# Substitutions in a nanobody against a DUF126 domain protein

The target is a DUF126 domain-containing protein from Acidimicrobiales.

Target sequence: MILIPDGTWLIPGPIDGASEFVRLDEPLSFWGGFDAATGTIIDRSHPQHGQSLAGKLVAMPGSKGSSGTPGVLGEAIRRGTGPSALIITKADINLVAGALTAAALYDSTCPILLVTQAAFDNLSEVSNET

Starting nanobody, numbered sequentially along the chain: QVQLQESGGGLVQAGDSLRLSCAASGRSISNDVVGWFRQAPGKEREFVAASGKGTYYADSVKGRFTISRNNAKNTVYLQMNSLKPEDTAVYYCVAVDESKVGGIVLASDFEYWGQGTQVTVSS

Computed backbone of the complex, before any changes:
């Protein structure tokens, strides 16, 4: 569970409370950098190459969408290998298009929250140690 | 009518301790995410601590503050140790049914808010 003071839902939706949190060190292009079949980062130049994003709360600095991104994100949503939600610092029409298309075609989507850079920098997975 | 009422705020010196209490009425907090936000003058609200399936703390207060609750008394507590001038704020008790929240919780997701109690930490 992640507590954030403020943000704007670009794509609202339910998010599993048990989802693991992953913060990416760099932007990721889903087209070319993400494998929808496995739900993993395949961009060899990305510092988190090989990281699974499937079913996770993913925070990504900035965005790196392209015209191919809606298809890849949409296929990941269809297969159940995509993130459970995305937290981003810049509105990205290609990510939003992928999520909207998946909702229309498959009755399934990926919630997308827009936050400020300051809020993003302060994101942490809150410890449940007492 | 659901009401959250904070108490225990005041003026203290740096290094002192305070314990805030929040008495809930009109609903049981047993199945709620309960917690504390704070707001200093001219600043945005910030998360302090929450209690749900686990306990959750902002990095700025970890190791100094402890959230607890007594469900039988319908009361939430915030023990604040080693207080700093930066802890000066109005502290708000908050609650929401745990079934209404997911893996990301915004301040706006808390359905119930107290009126706030002032904590002032002087140097």
């Amino acid at each position: 569970m992640i507590l954030i003071p403020d943000g704007t839902w670009l794509i609202p939706g339910p998010i599993d409370g048990a989802s693991e949190f992953v913060r990416l060190d760099e932007p990721l292009s889903f087209w070319g950098g993400f494998d929808a079949a496995t739900g993993t980062i395949i961009d060899r130049s990305h510092p988190q190459h090989g990281q699974s994003l499937a079913g996770k709360l993913v925070a990504m600095p900035g965005s790196k969408g392209s015209s191919g991104t809606p298809g890849v994100l949409g296929e990941a949503i269809r297969r159940g290998t995509g993130p459970s939600a995305l937290i981003i610092t810049k509105a990205d029409i290609n990510l939003v298009a992928g999520a909207l298309t998946a909702a229309a075609l498959y009755d399934s989507t990926c919630p997308i929250l827009l936050v400020t850079q300051a809020a993003f920098d302060n994101l942490s997975e809150v410890s449940n140690e007492t | 009518q659901v009401q959250l009422q904070e108490s225990g705020g005041g003026l203290v010196q740096a290094g002192d301790s305070l314990r805030l209490s929040c008495a809930a009425s009109g609903r049981s907090i047993s199945n709620d995410v309960v917690g504390w936000f704070r707001q200093a003058p001219g600043k945005e609200r910030e998360f302090v601590a929450a209690s749900g399936k686990g306990t959750y703390y902002a990095d700025s207060v970890k190791g100094r503050f402890t959230i607890s609750r007594n469900n039988a008394k319908n009361t939430v507590y915030l023990q604040m140790n080693s207080l700093k001038p930066e802890d000066t704020a109005v502290y708000y008790c908050v609650a929401v049914d745990e079934s209404k929240v997911g893996g990301i919780v915004l301040a706006s997701d808390f359905e119930y808010w107290g009126q706030g109690t002032q904590v002032t930490v002087s140097s």

All structures and outcomes here are computed rather than measured, so each change in binding is a prediction about that variant's interface.

1. The first design puts leucine in place of Tyr56 in CDR2 and serine in place of Gly103 in CDR3. The tyrosine lies against target Met1, Leu3 and Val126, and the glycine forms backbone hydrogen bonds with target Ile2 and Ile15. The calculation strongly disfavors the pair. No reliable complex emerges, so neither substitution can be singled out.

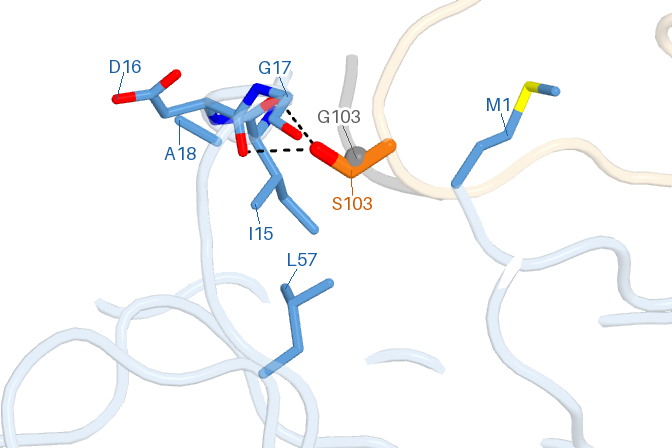
Serine in place of Gly103 near target Met1, Ile15 and Leu57, with the old side chain gray, the new one orange and target residues blue. In every panel, a dashed line is a polar contact in that particular model; the description keeps to bonds found in a majority of the models.

2. Valine goes in place of Tyr56, glutamate in place of Gly102 and alanine in place of Gly103. Of these, Gly102 has the least contact, only grazing target Met1, Ile15 and Gly17. The design ranks about level with the start, which remains the running best. Val56 keeps only target Val126, and Glu102 stays peripheral. Ala103 loses the hydrogen bond to target Ile15 but reaches Gly17 and Leu57, while binder Arg45 gains a salt bridge to target Asp6. Gains and losses may cancel.

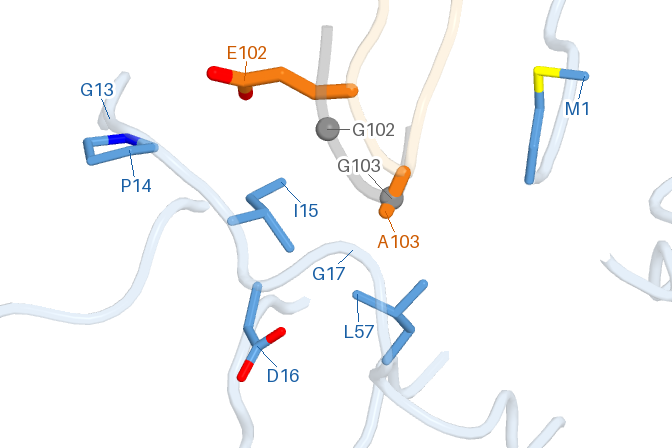
Alanine in place of Gly103 and glutamate in place of Gly102, with target Met1, Pro14, Ile15, Gly17 and Leu57.

3. This design has asparagine in place of Gly54, aspartate in place of Thr55 and lysine in place of Gly103. The two CDR2 residues skim the target's C-terminal tail, while Gly103 binds through its backbone. The design ranks higher and becomes the running best. Asn54 hydrogen-bonds to target Asn128, and Asp55 remains marginal. Lys103 lies along target Ile15, Gly17 and Leu57, bonds to the Ser19 backbone and forms a salt bridge with Glu125. A long chain with a charged tip plausibly suits this mixed surface, though the credit is shared.

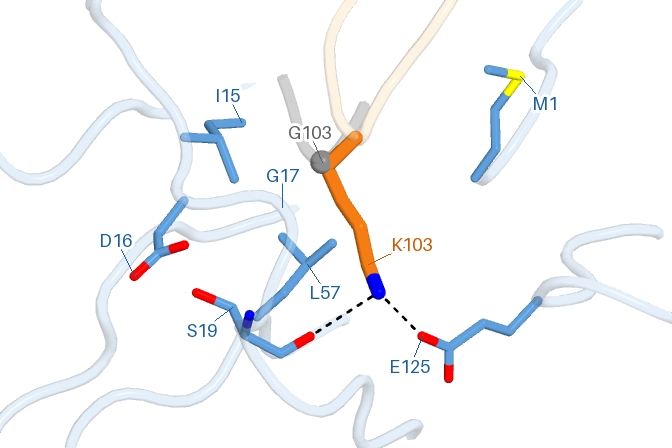
Lysine in place of Gly103, with target Ile15, Gly17, Ser19, Leu57 and Glu125.

4. Histidine is tried in place of Tyr57, with leucine in place of Val105. The tyrosine brushes target Ser127 and Glu129. The valine rests on target Met1 and Leu3 and pairs its backbone with Ile2 and Ile4. This design ranks far lower, and its position on the target is uncertain. Leucine is the likelier cause, since it lacks the β-branching that helps valine hold an extended backbone.

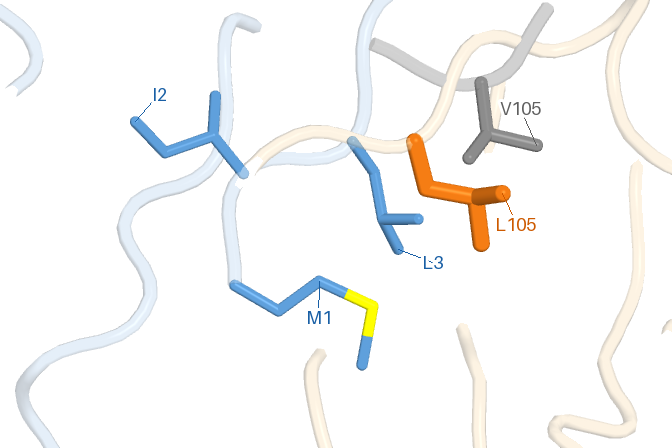
Leucine in place of Val105, beside target Met1, Ile2 and Leu3.

5. The next design carries methionine in place of Asp55, valine in place of Glu98 and leucine in place of Gly102. The aspartate lightly touches the target's tail, the glutamate has no lasting partner, and the glycine just reaches target Met1. The combination is strongly disfavored and yields no dependable binding mode. Such sparse original contacts do not explain the drop.

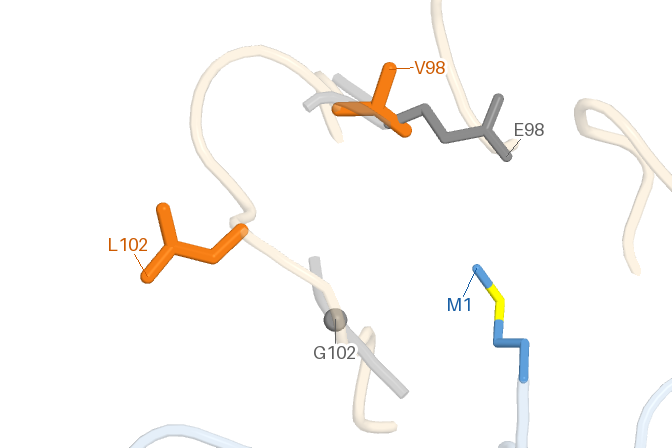
Leucine in place of Gly102 and valine in place of Glu98, overlaid on the earlier pose near target Met1.

6. Glycine returns in place of both Asn54 and Lys103, and isoleucine goes in place of Val105. The asparagine bonds to target Asn128, the lysine stretches from target Ile15 to Glu125, and the valine pairs with the target's N-terminus. The result ranks lower than the running best. Ile105 reproduces valine's contacts, and Gly103 regains the backbone bond to target Ile15. The asparagine and lysine side-chain contacts disappear, which probably accounts for the decline.

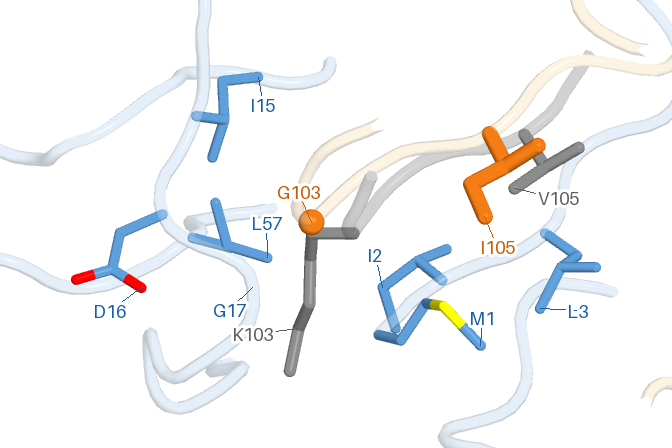
Glycine in place of Lys103 and isoleucine in place of Val105, with target Met1, Leu3, Ile15 and Leu57.

7. Histidine in place of Tyr57 is now the sole substitution, at a position that skims target Ser127 and Glu129. The calculation favors it, making this the running best. His57 only brushes target Ser124 and Ser127, so the contacts offer no clear reason. The result does point to Leu105 as the liability in design 4.

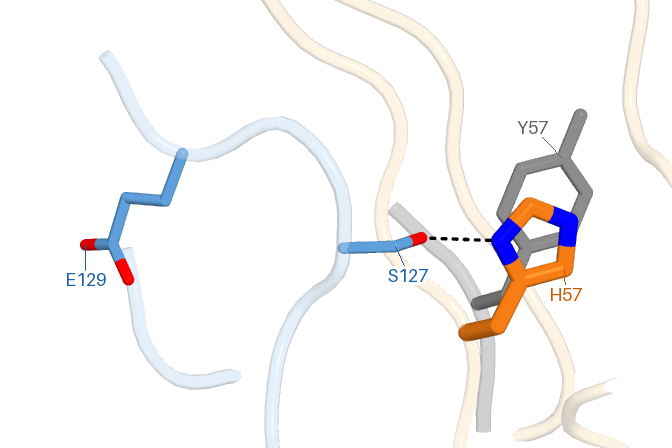
Histidine in place of Tyr57, near target Ser127 and Glu129.

8. Four substitutions come together: glycine in place of Ala50, valine in place of Lys53, aspartate in place of His57 and valine in place of Ile104. Ala50 rests on target Leu3, Lys53 has no steady partner, and His57 is peripheral. Ile104 sits among target Trp9, Ile15, Leu57, Ile87 and Leu113. The design ranks higher and is carried forward. The binder shifts, and Val53 now pairs its backbone with target Met1 while lying against Met1 and Val126. Binder Asn54 bonds to the target Leu3 backbone. Gly50 and Asp57 make little or no contact, Val104 touches only target Ile4 and Ile15, and the salt bridge to target Asp6 is lost. A closer CDR2 grip on the target's N-terminus may outweigh these losses.

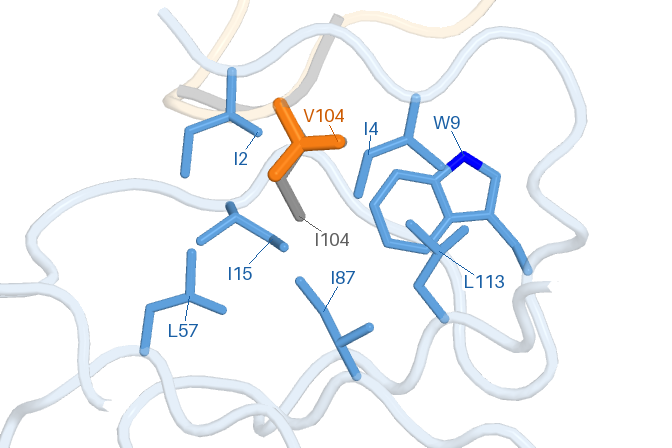
Valine in place of Ile104, among target Ile4, Trp9, Ile15, Leu57, Ile87 and Leu113.

9. Tryptophan is put in place of Gly52 and proline in place of Gly102. Both glycines graze target Met1, and Gly102 also approaches target Pro14, Ile15 and Asp16. The design falls far below the running best, with no trustworthy placement. The indole may crowd the target's N-terminus, or proline may restrict the turn leading into the CDR3 backbone pairing.

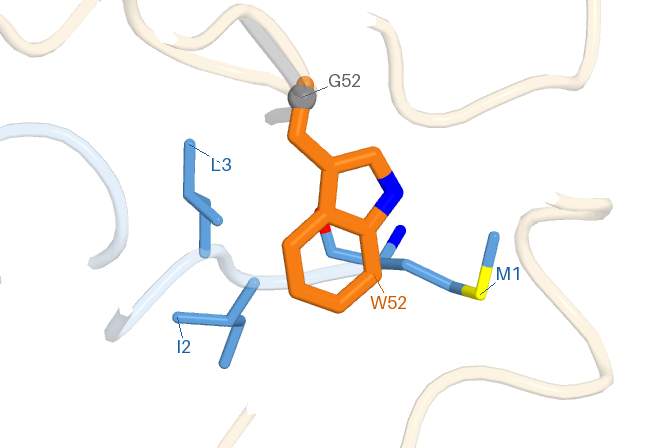
Tryptophan in place of Gly52, superimposed on the earlier pose beside target Met1, Ile2 and Leu3.

10. This design has leucine in place of Asn54, isoleucine in place of Leu106 and glutamine in place of Phe110. Asn54 hydrogen-bonds to target Asn122 and the Leu3 backbone. Leu106 meets target Gly7, Trp9 and Leu113, and Phe110 covers target Leu3. The calculation strongly disfavors the set and cannot settle on a complex. Leucine cannot make the amide's hydrogen bonds, isoleucine reshapes a nonpolar contact, and glutamine brings polarity to a hydrophobic spot, so any could contribute.

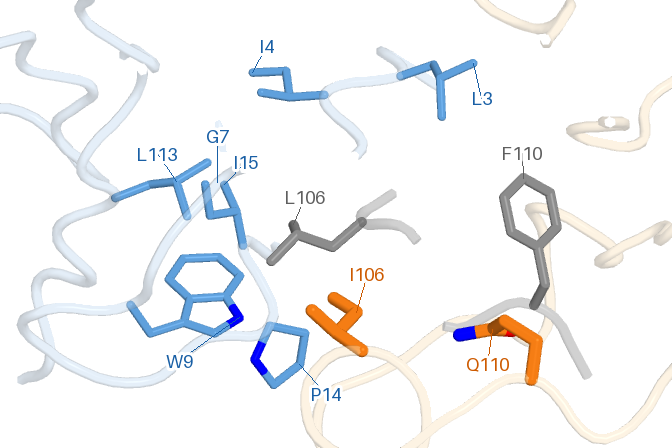
Isoleucine in place of Leu106 and glutamine in place of Phe110, laid on the earlier pose with target Leu3, Gly7, Trp9 and Leu113.

11. Asparagine goes in place of Gly52, which skims target Met1, and threonine in place of Lys103, which touches target Ala18 and pairs with Ile2 and Ile15. The design ranks much lower. Thr103 keeps both backbone bonds and Asn52 adds no firm contact, but the binder moves and its Val53 loses target Met1 and Val126. A side chain at position 52 may displace CDR2, although the threonine could also be responsible.

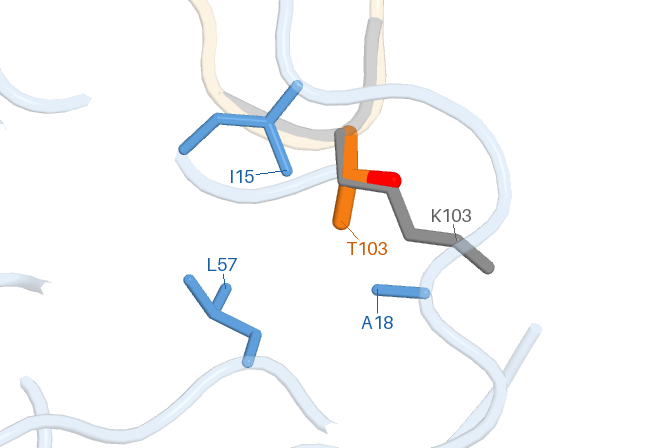
Threonine in place of Lys103, near target Ile15, Ala18 and Leu57.

12. Arginine in place of Glu98 reverses the charge of a CDR3 residue that now lies against target Met1. The substitution is disfavored. Arg98 still touches Met1, but binder Phe47 and Asn54 lose their packing against target Leu3, and binder Val53 leaves target Val126. The larger, positive side chain may unsettle the fit around the target's N-terminus.

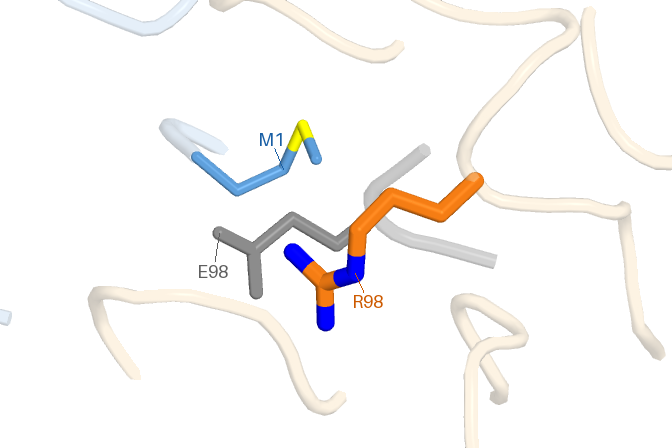
Arginine in place of Glu98, beside target Met1.

13. Isoleucine is placed at Val34 in CDR1, with threonine in place of Asp55. The valine has no steady target contact, while the aspartate makes backbone hydrogen bonds with target Asn122 and Glu125. The calculation favors this design, the new running best. Both positions keep their contact patterns, but binder Val96 takes over from Glu98 against target Met1, and binder Lys103 adds target Ile2 and Gly17. Removing a negative charge beside target Glu125 may help, though the isoleucine's share is unknown.

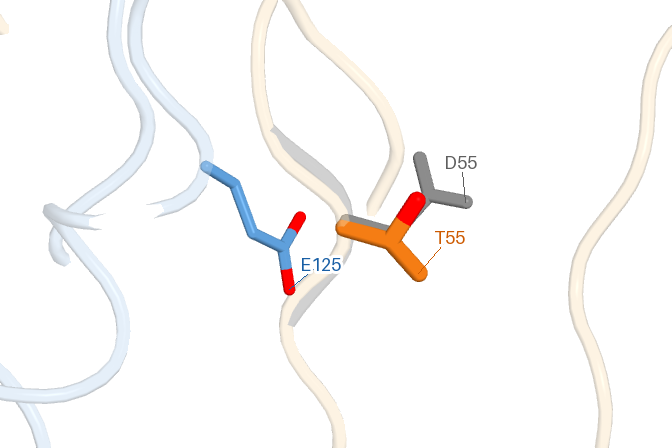
Threonine in place of Asp55, beside target Glu125.

14. Leucine in place of Gly102 alters a position lightly touching target Met1, Pro14 and Ile15. The design ranks lower. The leucine finds no firm contact. Binder Val101 gains a backbone bond to target Gly17, but binder Tyr56 loses target Ala119 and Asn122, and binder Val96 loses target Met1. The loop seems to accommodate leucine at a cost elsewhere.

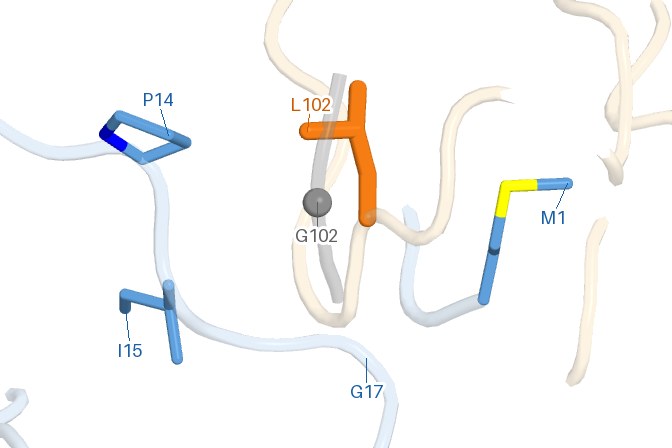
Leucine in place of Gly102, with target Met1, Pro14, Ile15 and Gly17.

15. This design has valine in place of Ile34, glycine in place of Asn54, and isoleucine in place of both Lys103 and Val104. Ile34 has no lasting target contact, and Asn54 links target Leu3 and Asn122. Lys103 bonds to target Ile2, Ile15 and Ser19, and Val104 touches target Ile4 and Ile15. The calculation strongly disfavors the design. Ile104 again reaches target Trp9, Ile87 and Leu113, but Gly54 loses its partners and Ile103 keeps only the hydrogen bond to target Ile2. The binder shifts, pulling its Val53 off target Met1. Fuller nonpolar packing apparently cannot make up for the lost hydrogen bonds.

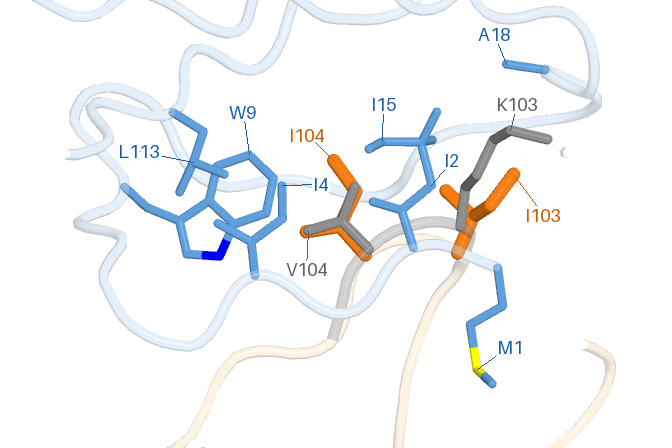
Isoleucine in place of Lys103 and Val104, with target Ile2, Ile4, Trp9, Ile15 and Leu113.

Design 13 is the best overall and ranks far above the start, with a confidently predicted interface. It carries Ile34, Gly50, Val53, Asn54, Asp57, Lys103 and Val104, and position 55 is back to threonine.

Final sequence: QVQLQESGGGLVQAGDSLRLSCAASGRSISNDVIGWFRQAPGKEREFVAGSGVNTYDADSVKGRFTISRNNAKNTVYLQMNSLKPEDTAVYYCVAVDESKVGKVVLASDFEYWGQGTQVTVSS

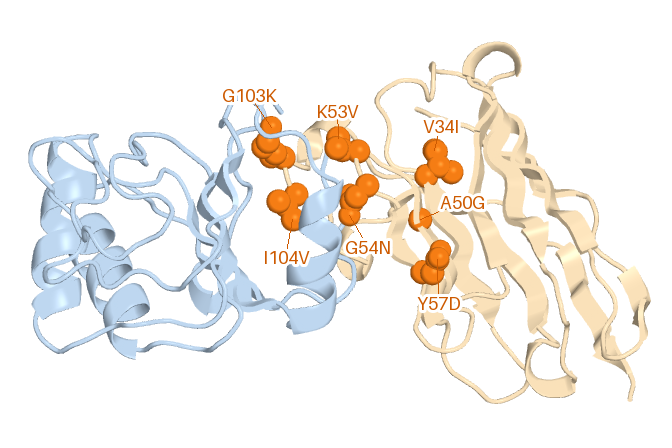
The final complex, with the target pale blue, the binder pale orange and side chains that differ from the start as orange spheres.

The predictions favor a binder that grips the target's N-terminal segment, Met1 to Pro5, with both CDR2 and CDR3. Binder positions 53, 103, 105 and 107 supply backbone pairing, and a β-branched residue suits 105. Nonpolar binder residues Val33, Phe47, Val53, Tyr56, Val96 and Phe110 surround target Met1 and Leu3, while binder Val104 and Leu106 cover the patch around target Ile4, Trp9, Ile15 and Leu113. The favored designs have an amide at binder position 54 and a long lysine at 103, each combining packing with hydrogen bonds.

The calculation disfavors arginine at binder position 98, leucine at 102 and probably leucine at 105. Designs that replace Gly52, Asn54 or Lys103 also rank lower, although those substitutions are only tested in combination.